Engineer: The target is the Fe-S metabolism associated domain protein from Micavibrio aeruginosavorus.

Target sequence: MSETTLDDLIGSFSLFDDWEDKYRYIIDLGRRVPVMDPALKVDEHFVKGCTSKVWMIAGWRDGRFHFEADSDAQIIRGLIYILMLAYEGKDRAGVESVDIQQIFSDLELDQHLSPNRRNGFFAMVEKIMALARLGDA

Starting binder: QSRLSARERLREFIRKKFFERLEELFARVRANGGPGSPDSNQVDETFDALAAFLEGENDEAALRFLNQ

Folding the sequences together gives this model.
């Protein structure tokens, strides 16, 4: 779906010398996230463990994992975009092989996120993995 | 860029103030913050205000936030 690869994103992110530019880049990535249909922004789709409102739905289609997510916080939308590059369109082996800890480290996110946002990121990852297990294709 | 407009200079000043505030807040978070702490929540509120500032045209709202 996206023309940008995760490797391209990691490469682009590494070109910024300071965290101000890195934060601005994450916010700008959030602009690439499609707005979720408002009818889907219901409590049953909340991601628990996030201090901002985050909605997520997902499922399997033709053996490929697809998810949609949205948030009322722009930095979270940027994190959602990163997760889209990591997980969207993968087969089951692909989803299971995503090394999210390595991606988090490669993007230096531990230095650029508040404790709340860090926990929110991993809460979204746990929701992705839970939905991938339920939506067996 | 020697020909920045007055508004562009104001917006640069506001952006710089947001990041100065964020540096101060992160220092406090490192000292005694954690998930759900007042300082962690303040970081999030400051980033939300910065994001709104970067998307919008309301420089006065950003200045009011920063004066709190």
């Amino acid at each position: 779906m996206s023309e940008t690869t995760l490797d391209d994103l990691i490469g682009s992110f590494s070109l910024f010398d300071d965290w101000e530019d890195k934060y601005r880049y994450i916010i700008d990535l959030g602009r690439r996230v499609p707005v979720m249909d408002p009818a889907l922004k219901v409590d049953e789709h909340f991601v628990k463990g996030c201090t901002s409102k985050v909605w997520m739905i997902a499922g399997w289609r033709d053996g490929r994992f697809h998810f949609e997510a949205d948030s009322d916080a722009q930095i979270i939308r940027g994190l959602i975009y990163i997760l889209m590059l990591a997980y969207e369109g993968k087969d089951r082996a692909g989803v299971e092989s995503v090394d999210i800890q390595q991606i988090f480290s490669d993007l230096e996110l531990d230095q650029h996120l508040s404790p709340n946002r860090r926990n929110g990121f991993f809460a979204m990852v746990e929701k992705i993995m839970a939905l991938a297990r339920l939506g067996d294709a | 860029q020697s020909r920045l407009s007055a508004r562009e200079r104001l917006r640069e000043f506001i952006r710089k103030k947001f990041f100065e505030r964020l540096e101060e807040l992160f220092a406090r978070v490192r000292a005694n913050g954690g998930p759900g702490s007042p300082d962690s929540n303040q970081v999030d509120e400051t980033f939300d205000a910065l994001a709104a500032f970067l998307e919008g045209e309301n420089d006065e709202a950003a200045l009011r936030f920063l004066n709190q």

Analyst: Every structure and outcome here comes from computer prediction, with nothing measured in an assay.

Engineer: Does F47D, in the binder's second helix, make it bind more tightly than the starting design?

Analyst: Yes, much more tightly, by prediction. Phe47 only rests against the target's Tyr23. Asp47 hydrogen-bonds to that tyrosine, touches Ile75 and forms a salt bridge with Arg117, while the binder's Leu50 also reaches Tyr23. A carboxylate seems to suit this spot because a hydroxyl and a positive charge lie within reach. This mutant becomes the working design.

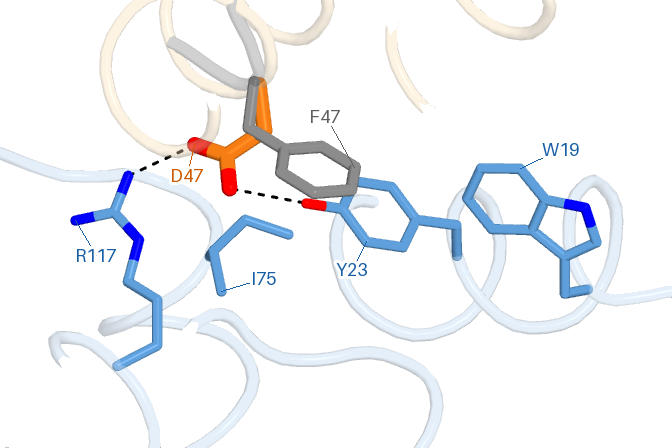
F47D, with the old side chain in gray, the new one in orange, and target residues including Tyr23, Ile75 and Arg117 in blue. Here and below, any dashes link polar atoms that lie close in one sampled model; the description keeps to bonds found in a majority of the models.

Engineer: Do D44E and L54V, both in the second helix, impair binding?

Analyst: Yes, predicted binding is badly impaired. Asp44 hydrogen-bonds to the target's Ser114 and Asn116 and pairs with Arg117. Glu44 keeps Asn116 and finds Thr51, but loses the Ser114 bond and the salt bridge, so the right charge may be useless at the wrong length. Val54 also gives up the faint contacts of Leu54, and either edit could contribute.

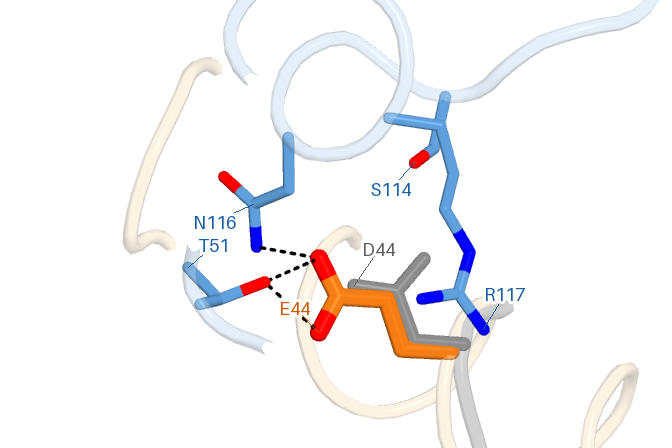
D44E beside the target's Thr51, Ser114, Asn116 and Arg117.

Engineer: Would L22V in the first helix, with D48T in the second, make a stronger or weaker candidate?

Analyst: Much weaker, it seems: the model cannot place this mutant reliably. In the working design, Leu22 lies against the target's Trp19 and Asp48 forms a salt bridge with Arg117. Valine is shorter, threonine is uncharged, and both are less suited to helices, but their effects cannot be separated.

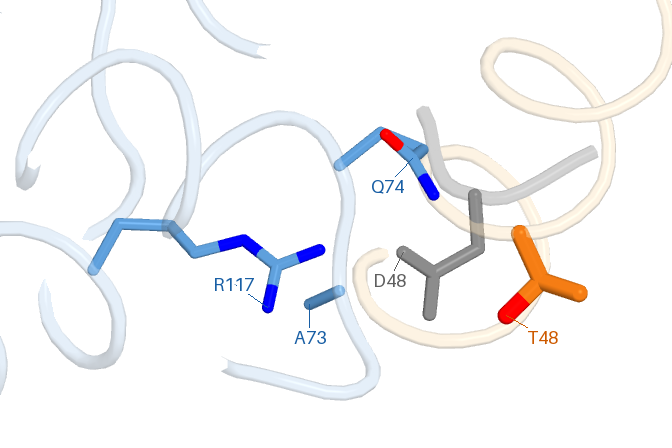
D48T laid onto the earlier design's pose, near the target's Ala73, Gln74 and Arg117.

Engineer: Does pairing F26K in the first helix with D47E tighten binding?

Analyst: No, it is predicted to loosen it. Phe26 nestles among the target's Trp19, His112, Leu113 and Ser114, whereas Lys26 only hydrogen-bonds to the His112 backbone. The binder's Phe19 and Leu22 lose Trp19 too. Glu47 keeps the Arg117 salt bridge, though it misses Ile75, so I suspect the lost aromatic packing more.

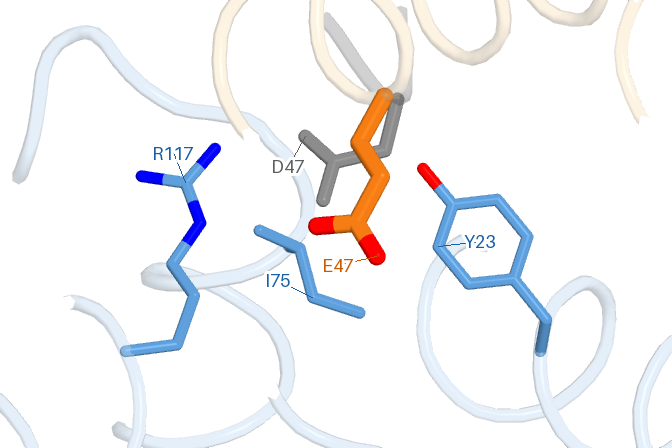
D47E with the target's Tyr23, Ile75 and Arg117.

Engineer: Is binding impaired by F19Y in the first helix, plus D47A, L54F and E55M in the second?

Analyst: Yes, severely in the prediction, which yields no dependable complex. Ala47 cannot make the aspartate's bonds to the target's Tyr23 and Arg117, a plausible cause. But Phe19, which covers the target's Trp19, Glu20 and Tyr23, changes too, as do the marginal Leu54 and Glu55, so no edit is isolated.

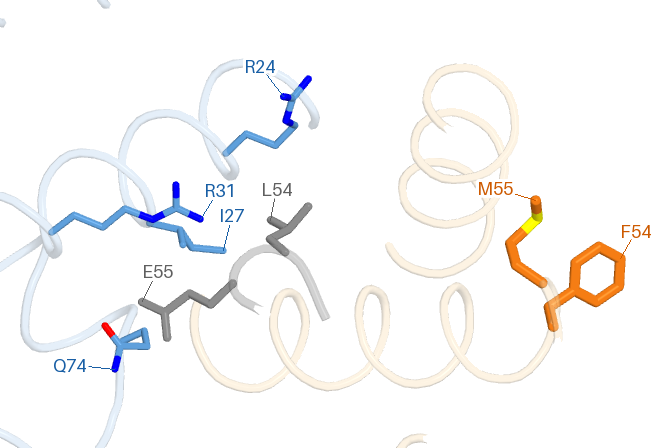
L54F and E55M laid onto the earlier design's pose, by the target's Arg24, Ile27, Arg31 and Gln74.

Engineer: Stronger or weaker with F26I, plus P35T in the loop between the helices?

Analyst: Far weaker, the model suggests. Thr35 touches the target's Pro115 as the proline does, but Ile26 only grazes His112, and the binder's Leu22 loses Trp19. New contacts from the binder's Arg30 and Leu54 do not compensate. Hydrophobicity alone may be insufficient at 26, with the broad ring needed to span the site.

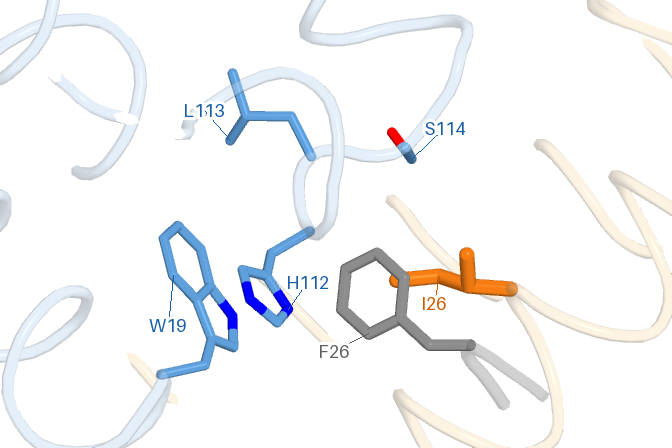
F26I among the target's Trp19, His112, Leu113 and Ser114.

Engineer: Does F19Y with S40Y, at the start of the second helix, bind more tightly?

Analyst: No, far less tightly by prediction, and its placement is uncertain. The small Ser40 sits against the target's Pro115 and hydrogen-bonds to Asn116. A tyrosine there may not fit, though the hydroxyl added at binder position 19 is not yet cleared.

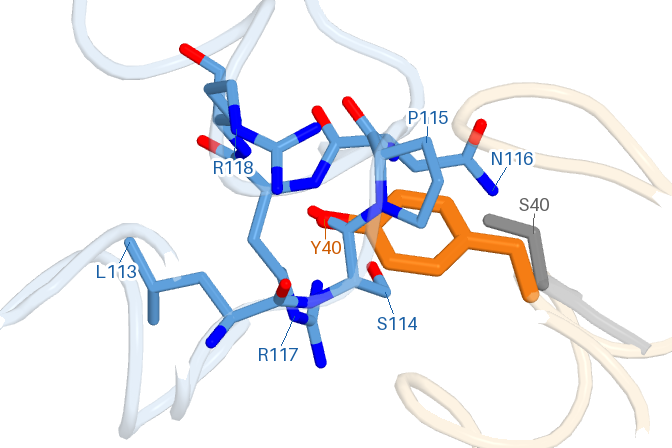
S40Y laid onto the earlier design's pose, beside the target's loop and helix from Leu113 to Arg118.

Engineer: Do S40H and E55A impair binding?

Analyst: Yes, the computed loss is large. His40 still touches the target's Pro115 but drops the serine's bonds to Asn116. Nearby, the binder's Val29 loses Pro115 and Gly36 loses its backbone bond to Asn116, as if the ring pushes the surfaces apart. Glu55 has little contact for alanine to remove, so crowding at 40 is the likelier cause.

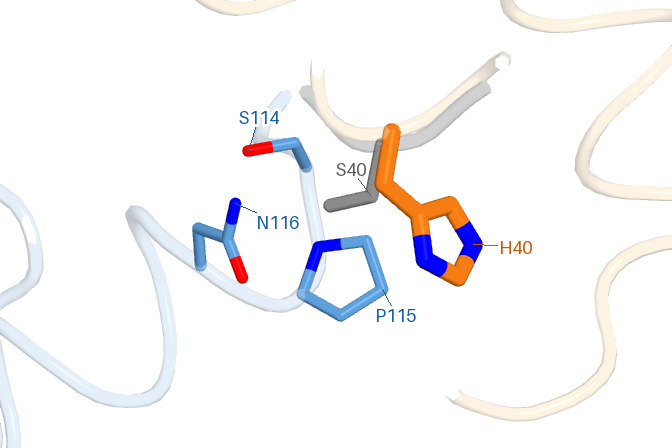
S40H against the target's Ser114, Pro115 and Asn116.

Engineer: Would E23D in the first helix, together with D47E, be stronger or weaker?

Analyst: Neither; the prediction is about the same, so the working design stays. Asp23 loses the glutamate's hydrogen bond and packing with the target's Trp19, apparently at little cost. Glu47 retains the Tyr23 hydrogen bond and Arg117 salt bridge. That tolerance points further toward F26K as the trouble in the earlier pairing.

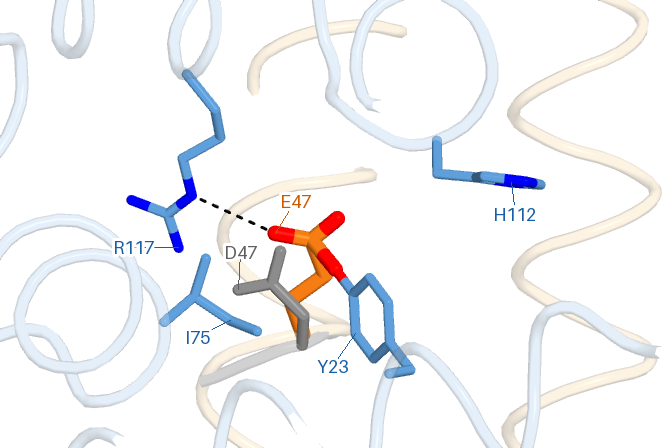
D47E near the target's Tyr23, Ile75, His112 and Arg117.

Engineer: Does combining L22T, F26A, D47Y and D48Q give tighter binding?

Analyst: No, predicted binding is far looser, with no trustworthy arrangement of the two chains. The first two edits shrink side chains that cover the target's Trp19, and the others remove acids paired with Arg117. Both hydrophobic and charged contacts are at stake, and I cannot apportion the loss.

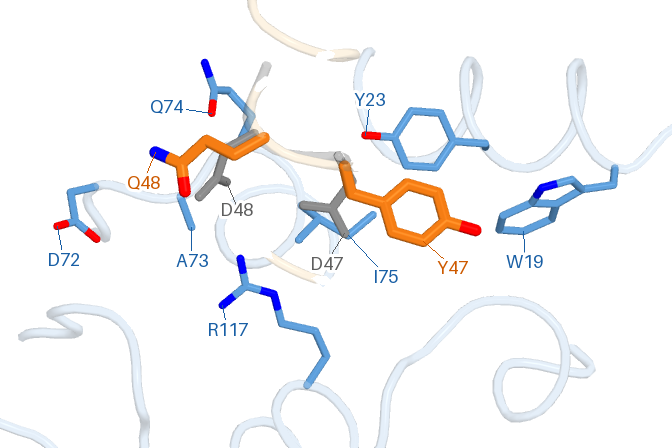
D47Y and D48Q with target residues including Tyr23, Gln74, Ile75 and Arg117.

Engineer: Does F19Y alone impair binding?

Analyst: No, predicted binding is left intact, though without a gain the edit is not kept. Tyr19 covers the target's Trp19, Glu20 and Tyr23 as phenylalanine does, and the binder's Phe26 also reaches Tyr23. The hydroxyl seems harmless, which implicates S40Y in the mutant that paired them.

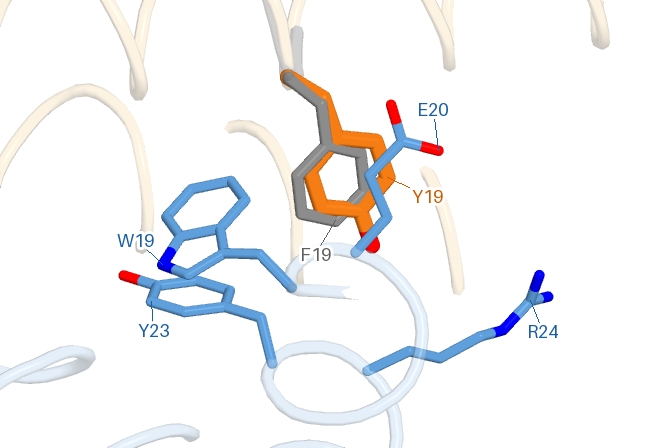
F19Y beside the target's Trp19, Glu20, Tyr23 and Arg24.

Engineer: Is E23N a stronger or weaker candidate?

Analyst: Neither; it looks equivalent in the model and is not carried forward. Asn23 touches and hydrogen-bonds to the target's Trp19, just as Glu23 does. A negative charge appears unnecessary here.

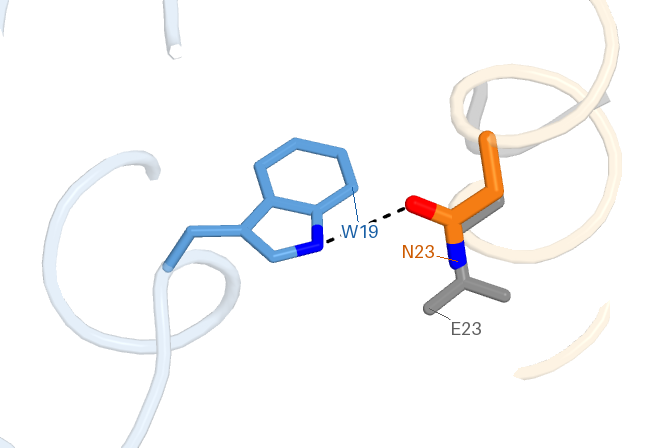
E23N next to the target's Trp19.

Engineer: Does G36A in the loop, with S40R, D44Y and A51T, bind more tightly?

Analyst: No, much less tightly as modelled, and the binder finds no convincing position. Gly36, Ser40 and Asp44 all hydrogen-bond to the target's Asn116, while Ala51 fits against Ile27 and Gln74. Every replacement is larger, and Tyr44 also removes an acid from Arg117. Crowding is plausible, but no one edit can be blamed.

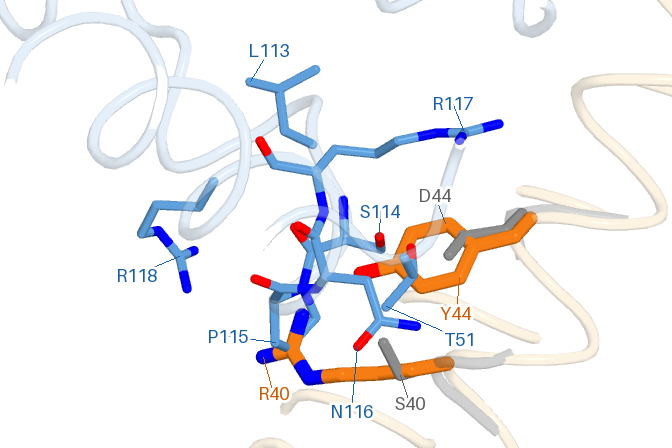
D44Y and S40R laid onto the earlier design's pose, near target residues including Ser114, Pro115, Asn116 and Arg117.

Engineer: Do F19R, D44Q, D47M and D48Q impair binding?

Analyst: Yes, heavily by prediction, again leaving the binding mode unresolved. These edits neutralize the aspartates around the target's Arg117 and replace a ring lying against its Trp19 and Tyr23 with a positive side chain. Glutamine can hydrogen-bond but cannot form a salt bridge, so lost charge pairing may explain part of the result.

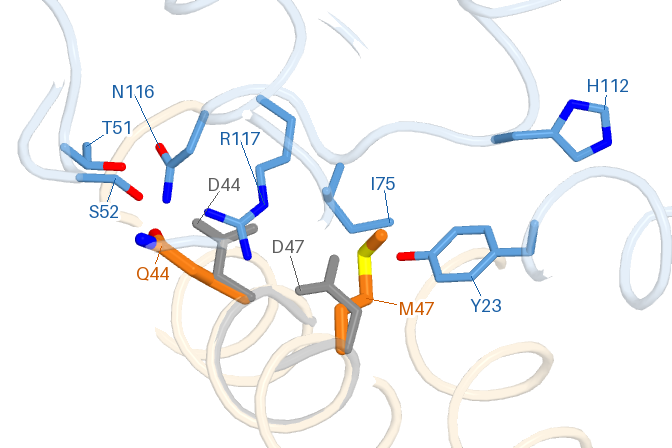
D44Q and D47M laid onto the earlier design's pose, among target residues including Tyr23, Ile75, Asn116 and Arg117.

Engineer: Would P35L with E55Y be stronger or weaker?

Analyst: Stronger, the prediction indicates. Glu55 only skims the target's Arg31 and Gln74, whereas Tyr55 lies across Ile27, Asp28 and Arg31 and hydrogen-bonds to Asp28. Leu35 trades the proline's contact with the target's Pro115 for Asn116 and Asn119. Both may extend the edges of the interface, and both enter the working design.

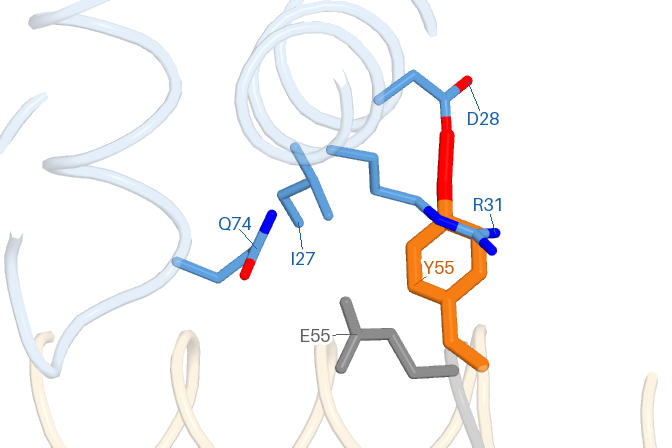
E55Y with the target's Ile27, Asp28, Arg31 and Gln74.

Engineer: From there, do F26K and Y55E tighten binding?

Analyst: No, the predicted binding is far weaker. Lys26 again swaps the ring's broad packing for a bond to the target's His112 backbone, and the binder's Glu23 loses Trp19. Glu55 forms a salt bridge with Arg31 but abandons Ile27 and Asp28. These polar gains apparently cannot repay the loss of both rings.

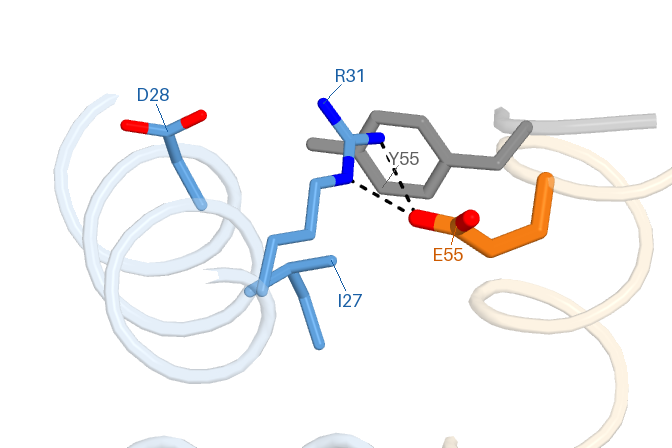
Y55E near the target's Ile27, Asp28 and Arg31.

Engineer: Is binding impaired by E23D and A31E in the first helix, with S40A and Y55H?

Analyst: No, predicted binding improves, and all four are kept. Asp23 touches the target's Trp19 without the glutamate's hydrogen bond, and binder position 31 has no stable contact before or after. Ala40 rests on Pro115, which is all Ser40 does in the working design. His55 keeps Ile27 and Arg31 and exchanges Asp28 for Gln74. These contacts do not clearly explain the gain.

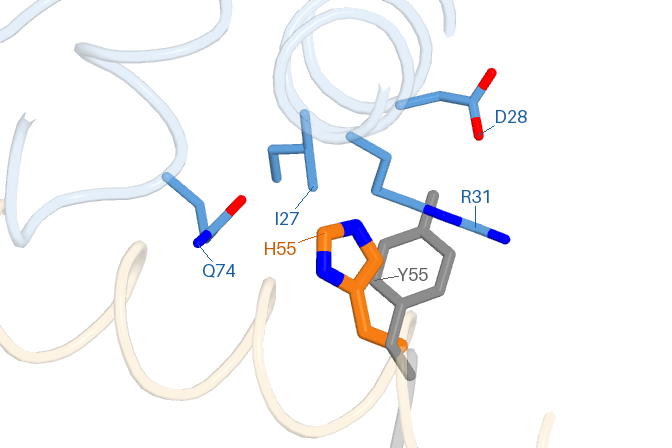
Y55H beside the target's Ile27, Asp28, Arg31 and Gln74.

Engineer: Which design comes out best overall?

Analyst: That last mutant, which is predicted to bind far better than the start, in a confidently modelled complex. Relative to the start it carries E23D, A31E, P35L, S40A, F47D and E55H.

Final binder: QSRLSARERLREFIRKKFFERLDELFARVRENGGLGSPDANQVDETDDALAAFLHGENDEAALRFLNQ

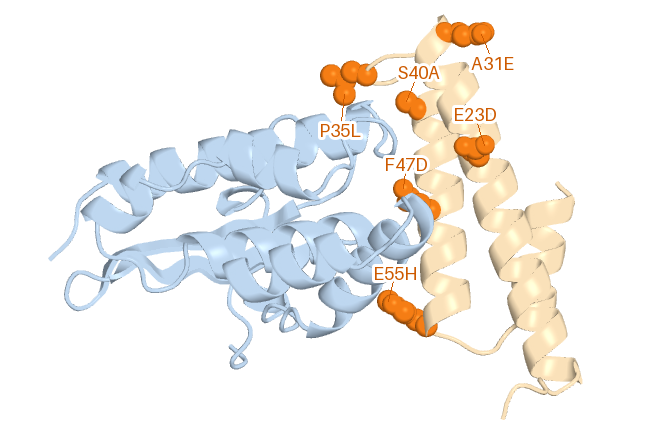
The whole final complex, with the target pale blue, the binder pale orange and side chains that differ from the start as orange spheres.

Engineer: So what does this target want from a binder?

Analyst: The predictions favor acids at binder positions 44, 47 and 48, around the target's Arg117. The clearest evidence is at 47, where aspartate far outperforms phenylalanine and glutamate appears tolerated. At 44 they favor the short aspartate, which also bonds to Ser114 and Asn116.

They favor rings over the target's Trp19 and Tyr23: phenylalanine or tyrosine at binder position 19, and phenylalanine at 26. Position 40 appears to need something small, serine or alanine, against the target's Pro115, while 23 accepts several polar side chains. At the edges, the better designs have leucine at 35, and tyrosine or histidine at 55 against the target's Ile27 and Arg31.

The predictions argue against bulk at 40, losing the ring at 26 and neutralizing the acidic cluster, though that evidence comes from mutants with several edits at once.